The binder covers a largely helical surface on the C-terminal domain of a ribosomal protein, where exposed nonpolar side chains and open stretches of backbone lie among lysines and glutamates. This target is the large ribosomal subunit protein uL11 C-terminal domain-containing protein from Methanomicrobia. All structures and outcomes here are computed, and none has been measured.

Target sequence: MGTPTTAALIKEALGIEKAKTDSSTDYAGDISIERIKEIANKKRGEMLAKTLKSAVKEVIGTCVSMRVKVEGKDAKEIMRDIEAGKYDGVIEK

Starting minibinder, 88 residues: SNDDEKEDRLVDQLLRILFNLEDMDPDTAAALFRRFLRRVRKSLSPKVRKKFLKRVLKYLKNFASTLKDEGAKAIVEQFMKDLEKELQ

Backbone model:
Amino acid sequence: MGTPTTAALIKEALGIEKAKTDSSTDYAGDISIERIKEIANKKRGEMLAKTLKSAVKEVIGTCVSMRVKVEGKDAKEIMRDIEAGKYDGVIEK
Amino acid sequence: SNDDEKEDRLVDQLLRILFNLEDMDPDTAAALFRRFLRRVRKSLSPKVRKKFLKRVLKYLKNFASTLKDEGAKAIVEQFMKDLEKELQ
Repeated sequence: MGTPTTAALIKEALGIEKAKTDSSTDYAGDISIERIKEIANKKRGEMLAKTLKSAVKEVIGTCVSMRVKVEGKDAKEIMRDIEAGKYDGVIEK
Repeated sequence: SNDDEKEDRLVDQLLRILFNLEDMDPDTAAALFRRFLRRVRKSLSPKVRKKFLKRVLKYLKNFASTLKDEGAKAIVEQFMKDLEKELQ
């Protein structure tokens, strides 16, 4: 009974109802970094990472396994952008 | 910025392997996971390492359960077995 799983929280954030079933891309949805940050904060004590930035990356790992885009990008692309600091303003605010 | 920073850099390394796993042949994946474990041993004391790897194992169980690619899933499950041995 603990906190919902990361996958469940991602689904909740997406409001998945089969509304985004683009067969050309095989992606289940698209989530913002802000929503990922909210999920990471809810699960901070249960996450592998100790910092928020790394916890955000950890949530994105679940997006990868679920085939969910982040900020309209594939998870590999968003990971590079986060490591380059492109989203530090969003993550740190 | 001590053990927490080291752990987060190790988490980043692990996630990079997992993010690219579907595009990776099994031998390359196994080599990268082995390199990850070497870095864990080098970076963390035995007590901290044991706690960290238990958390990694818990994370991987969830990751594998949601992973759709069966080849990638099998690779992760093998790494989980290696972690269980490391924790003994």

The binder's first helix runs from target K50, past K57 and E58, to a patch around V64 and M79. Its third helix stretches from target L48 to S65 and M66. Each mutant is made from the best design so far, the incumbent, and compared with it. Edits always refer to binder positions.

Would you keep the mutant with N62D and T66V, or drop it?

Keep it; predicted binding improves, and both edits carry forward. Both sit in the third helix. Threonine 66 hydrogen-bonds to target S65 and touches M66, whereas valine rests against target A7 and M66, a plausible match for a nonpolar side chain. Target S65 now bonds to the backbone of binder F63 and K68. Position 62 has no steady contact in either model, and neither edit can be credited alone.

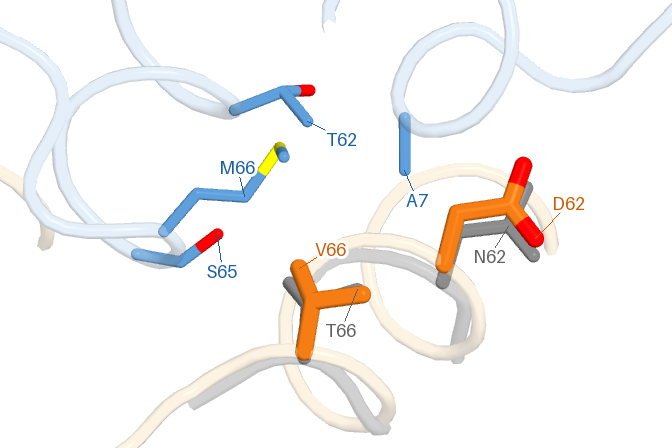
T66V and N62D near target A7, T62, S65 and M66, with old side chains gray, new ones orange and target residues blue. Here and below, any dashes link polar atoms that lie close in one sampled model; a bond that most other predictions lack is treated as absent in the text.

What does E7A do to affinity for the target?

It raises predicted affinity greatly, and this mutant becomes the incumbent. The first-helix glutamate forms a salt bridge with target K50; alanine gives that up but still touches the lysine. Elsewhere, binder N20 gains a hydrogen bond to target K76, and binder R55 reaches target G45 and E46, while binder K68 loses its backbone bond. Alanine may steady the helix or let it settle better, though the local contacts do not explain so large a gain.

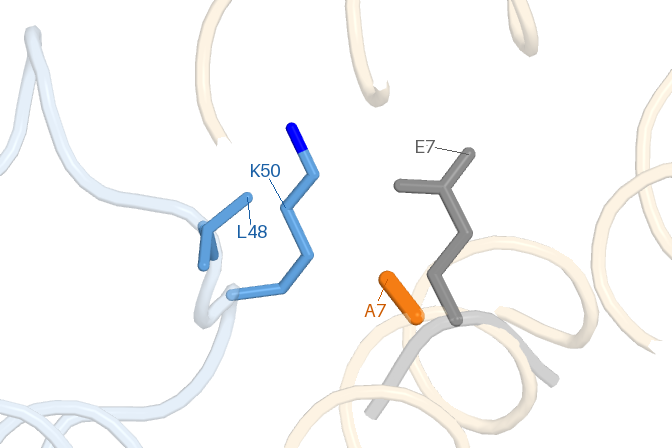
Binder edit E7A beside target L48 and K50.

Is F63N better, worse or the same as the incumbent?

Far worse, by prediction. The phenylalanine in the third helix lies against target G61 and S65, while asparagine only grazes target V64 and K76. The binder shifts, and even its distant D8 loses hydrogen bonds to the target backbone. Glycine leaves room on a helix surface, and a broad ring probably fills that room as a small polar group cannot.

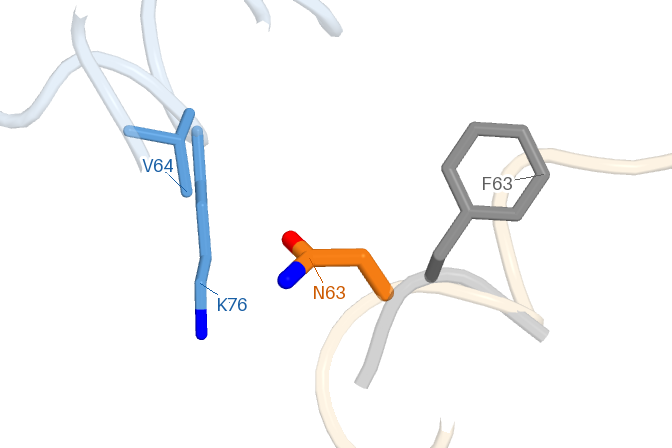
F63N near target V64 and K76, with the old binder laid onto the new pose.

Should D23E be kept or dropped?

Either way; computed binding hardly shifts, so the incumbent stays. This loop aspartate makes only glancing contact with target K76, and glutamate finds no lasting partner. Lengthening so loosely engaged a side chain seems to matter little.

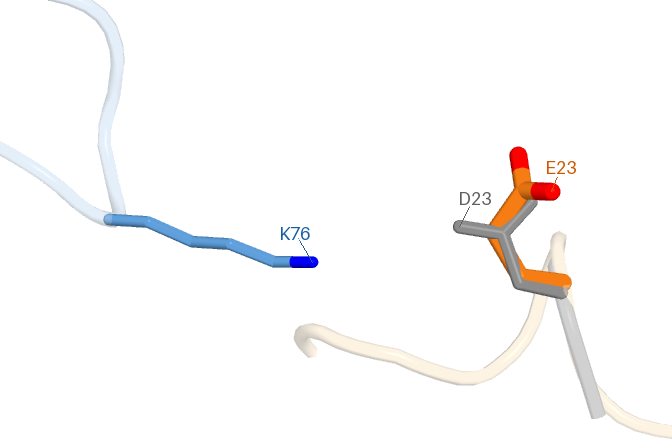
D23E and target K76.

How does affinity respond to V66G with L67V?

It is predicted to fall sharply. Glycine at the end of the third helix removes the side chain that meets target A7 and M66. In the adjoining loop, valine still touches target S65 but lacks the backbone hydrogen bond seen with leucine. Lost nonpolar contact and a floppier helix end are both plausible causes, and this mutant does not separate the edits.

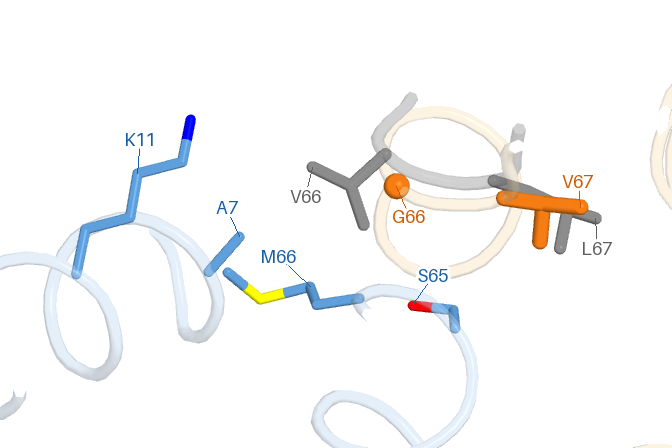
V66G and L67V facing target A7, K11, S65 and M66.

How does the mutant with D8N and D12E compare with the incumbent?

Its modelled binding is worse. In the first helix, D8 hydrogen-bonds to the backbone of target K50 and T51 and to the side chains of T51 and S54. Of these bonds, asparagine retains only the one to K50. Glutamate at 12 preserves the salt bridge to target K57 and adds a bond to S54, but remains near the like charge of target E83. The thinner network at position 8 is a likely cause, though both edits could contribute.

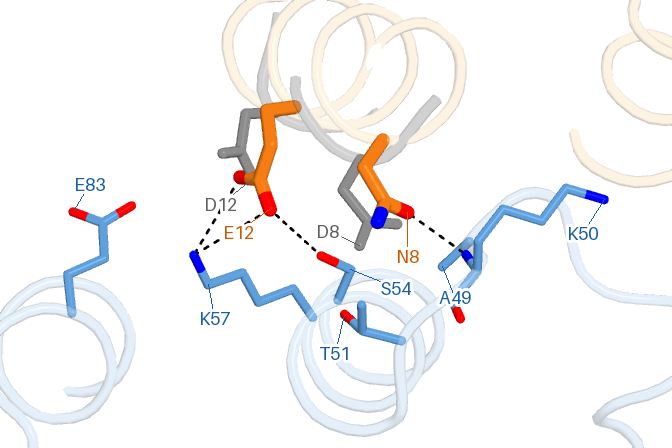
D8N and D12E among target K50, T51, S54, K57 and E83.

Would you keep D62T?

Drop it; predicted binding suffers. In the current incumbent, binder D62 hydrogen-bonds to the backbone of target T6 and A7, at the start of a helix. Threonine makes only faint contact, and binder V66 also leaves target A7. Helix starts expose backbone NH groups and favor negative charge, which probably explains the preference for aspartate.

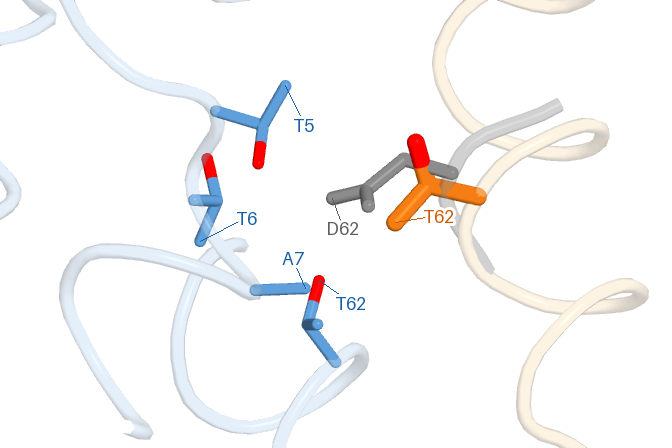
Binder edit D62T near target T5, T6, A7 and T62.

What happens to affinity with D8T?

Computed affinity goes down. Threonine merely brushes target A49 and S54, losing the aspartate's hydrogen bonds around target K50 and T51. Binder A7 and F52 also lose their hold on target K50 and L48, respectively. This single edit suggests that the site needs a carboxylate able to accept bonds from several directions.

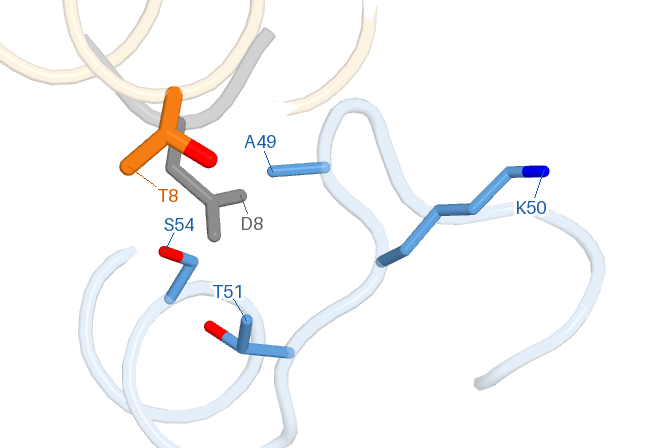
D8T beside target A49, K50, T51 and S54.

Does F19I come out better, worse or the same?

Better in the prediction, and the edit joins the incumbent. The first-helix phenylalanine spreads across target I60, G61, V64, A75, K76 and M79; isoleucine keeps just V64, K76 and M79. Binder D62 gains a hydrogen bond to target T5, while binder N20 loses its bond to target K76. A compact nonpolar group may seat more comfortably here, even though it touches less.

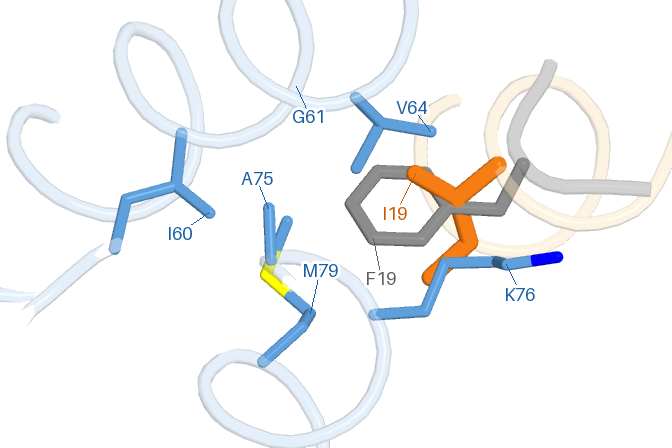
F19I against target I60, G61, V64, A75, K76 and M79.

Is R55K one to keep or to drop?

Either would do; expected binding is about the same, and arginine stays. From the third helix, both side chains hydrogen-bond to the backbone of target G45 and M47 and lie along E46 and L48. Binder K58 loses its salt bridge to target E46 at no evident cost. Either long, positive side chain appears to suit these backbone carbonyls.

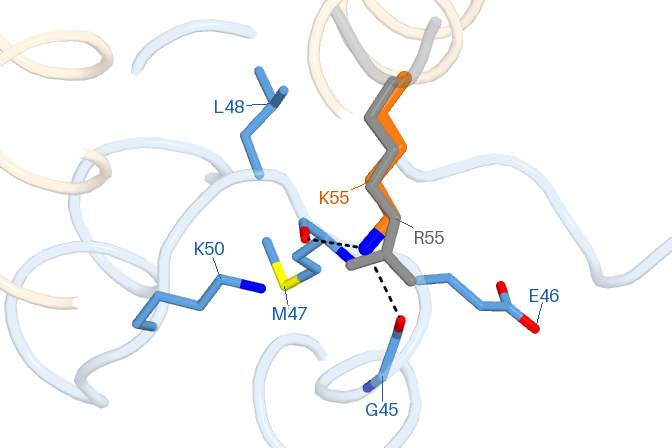
R55K alongside target G45, E46, M47, L48 and K50.

What does D62L do to affinity?

It lowers the predicted affinity. Leucine's side chain cannot make the aspartate's hydrogen bonds to target T5 and the backbone of T6 and A7, and it only skims them. Binder V66 again loses target A7. As with threonine, the result points to a need for a good hydrogen-bond acceptor at this helix start.

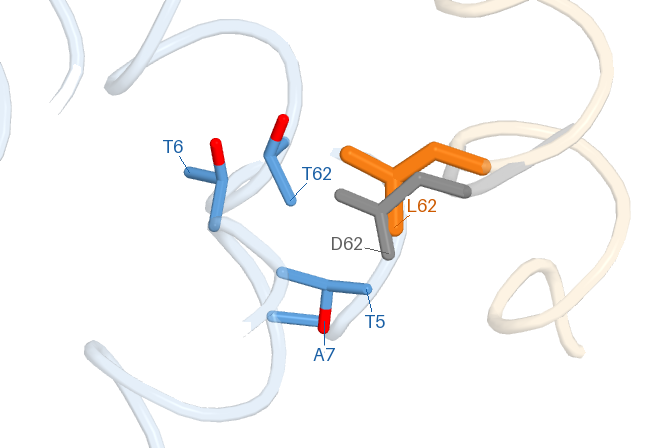
D62L near target T5, T6, A7 and T62.

Is L15T with R55I better, worse or the same for binding?

Far worse, as modelled. Leucine 15 in the first helix lies against target K57 and E58, which the smaller, polar threonine scarcely reaches. Isoleucine 55 contacts target M47 and L48 but cannot supply arginine's hydrogen bonds. Binder V11 gains contact with target A49 and E58, evidently without making up the difference. Either edit could account for much of the loss.

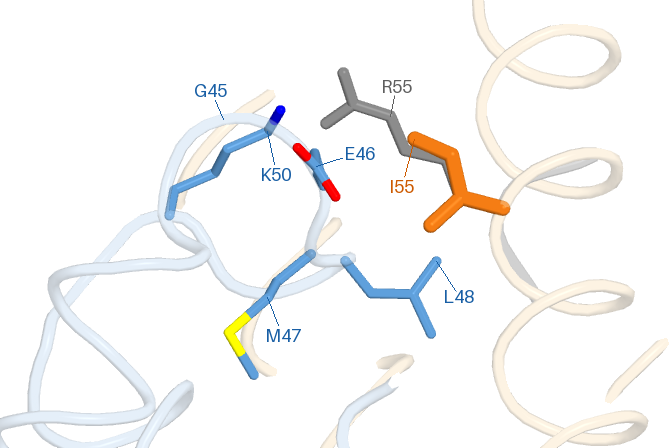
R55I alongside target G45, E46, M47, L48 and K50.

Would you hold on to E22Y or let it go?

Either way; predicted binding stays about level, and the incumbent stands. The loop glutamate forms a salt bridge with target R67, whereas tyrosine just brushes target S65. Binder K68 also loses contact with that arginine. A salt bridge at the rim may be worth little because water competes for both charges.

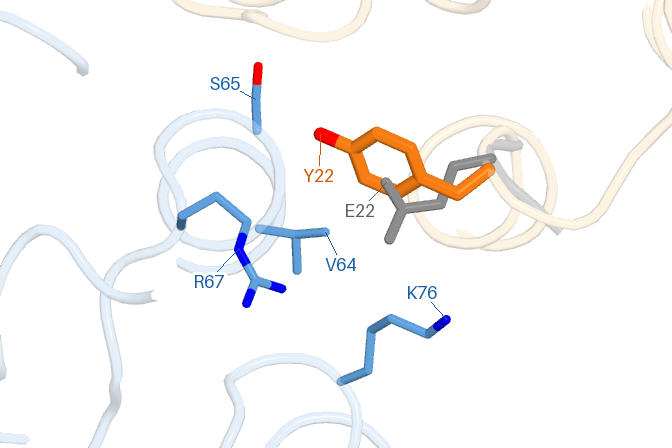
E22Y near target V64, S65, R67 and K76.

Where does L15Y take affinity?

Far down, according to the prediction. Tyrosine keeps leucine's contacts with target K57 and E58 and even adds a hydrogen bond to E58. Across the interface, however, binder D62 loses its bonds to target T5, T6 and A7. The larger ring may act as a wedge, gaining a local bond at the expense of the wider fit.

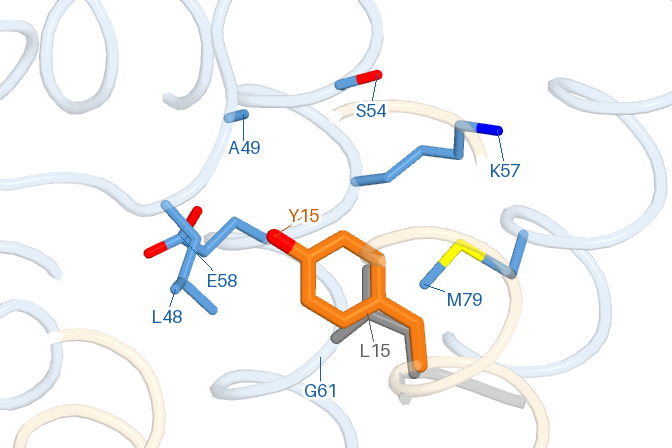
L15Y among target L48, S54, K57, E58, G61 and M79.

How do I19L and D62Y together compare with the incumbent?

Their computed binding is far worse. Leucine 19 retains target V64 and M79 but loses K76. Tyrosine 62 leans on target A7, T62 and M66 in place of the aspartate's hydrogen bonds, and binder L15 and F63 lose target E58 and G61, respectively. The other replacements of D62 make tyrosine the likelier cause, but leucine is not tested alone.

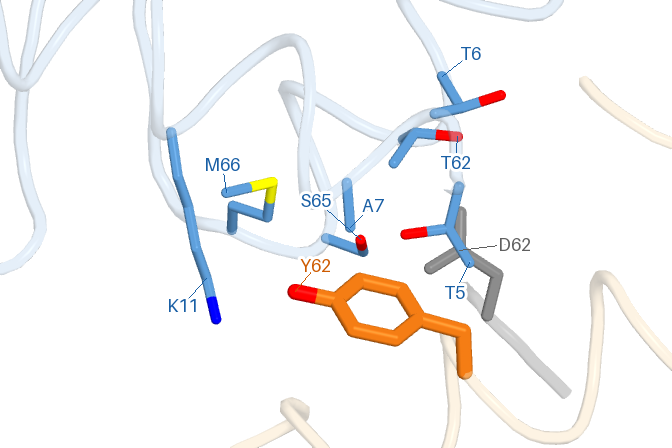
D62Y near target T5, T6, A7, T62 and M66.

Should Y59N with L67Q stay or go?

It should go; predicted binding suffers badly. Tyrosine 59 in the third helix spans target L48 and E58 and hydrogen-bonds to the backbone of E58 and T62. Asparagine keeps only the L48 contact. Glutamine 67 preserves leucine's contacts with target S65, so the loss of tyrosine's reach is the more plausible explanation, although the pairing leaves that unproven.

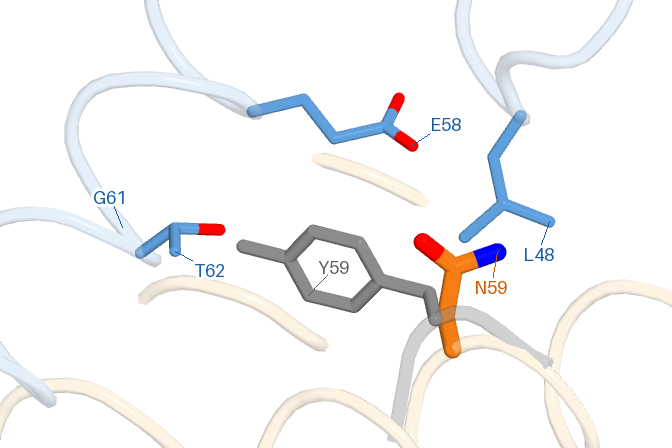
Y59N facing target L48, E58, G61 and T62.

What do L15V and F52P do to affinity?

They leave modelled affinity about unchanged, and neither carries forward. Valine 15 keeps target K57 and trades E58 for M79, while binder V11 gains target A49, S54 and E58. Proline 52 nearly loses phenylalanine's contact with target L48. Proline usually strains a helix, so its tolerance in the third helix is surprising; the new contacts may offset a cost.

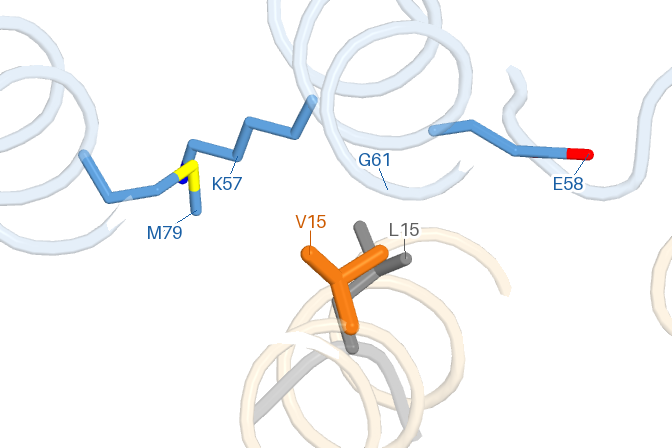
L15V beside target K57, E58, G61 and M79.

Is I19V better, worse or the same as the incumbent?

About the same in predicted binding, so isoleucine remains. Valine holds on to target V64 while giving up K76 and M79. Together with F19I, this suggests that a compact, branched nonpolar side chain matters more here than broad coverage.

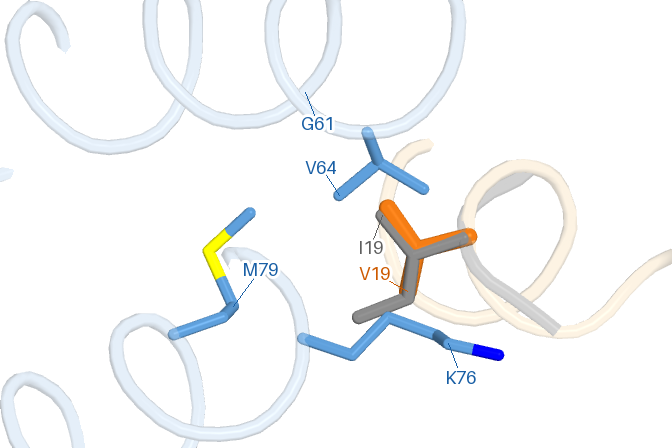
I19V near target G61, V64, K76 and M79.

The best design overall carries E7A, F19I, N62D and T66V. It is predicted to bind far better than the starting design, and its interface is modelled with confidence.

Final sequence: SNDDEKADRLVDQLLRILINLEDMDPDTAAALFRRFLRRVRKSLSPKVRKKFLKRVLKYLKDFASVLKDEGAKAIVEQFMKDLEKELQ

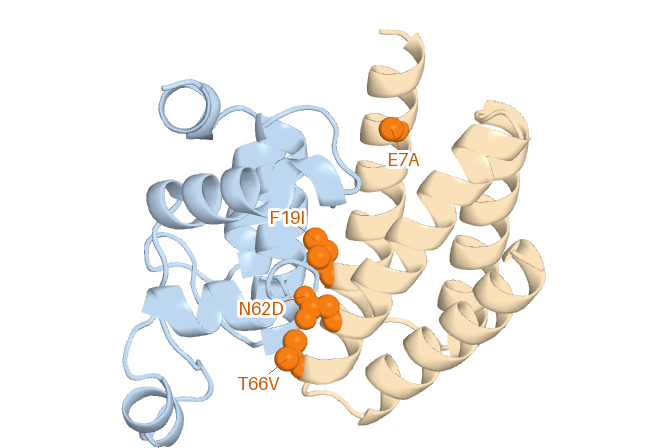
The whole final complex, with the target pale blue, the binder pale orange and side chains that differ from the start as orange spheres.

What, then, does this target want from a binder?

The predictions favor aspartates at binder positions 8 and 62, where they meet exposed backbone at target K50 and T51 and at target T6 and A7. Between these anchors they favor phenylalanine at 63 over target G61, a modest aliphatic residue such as leucine at 15, and isoleucine or valine at 19. Alanine is strongly preferred to glutamate at binder position 7, and either arginine or lysine serves at 55. Tyrosine at 59 and valine at 66 also look useful, although that evidence comes from paired edits.

The binder's loop positions 22 and 23 tolerate the changes tried. What the predictions discourage is replacing either anchoring aspartate with a neutral residue, putting a bulky ring at 15, exchanging the ring at 63 for a small polar group, and probably shortening 59 or placing glycine at 66.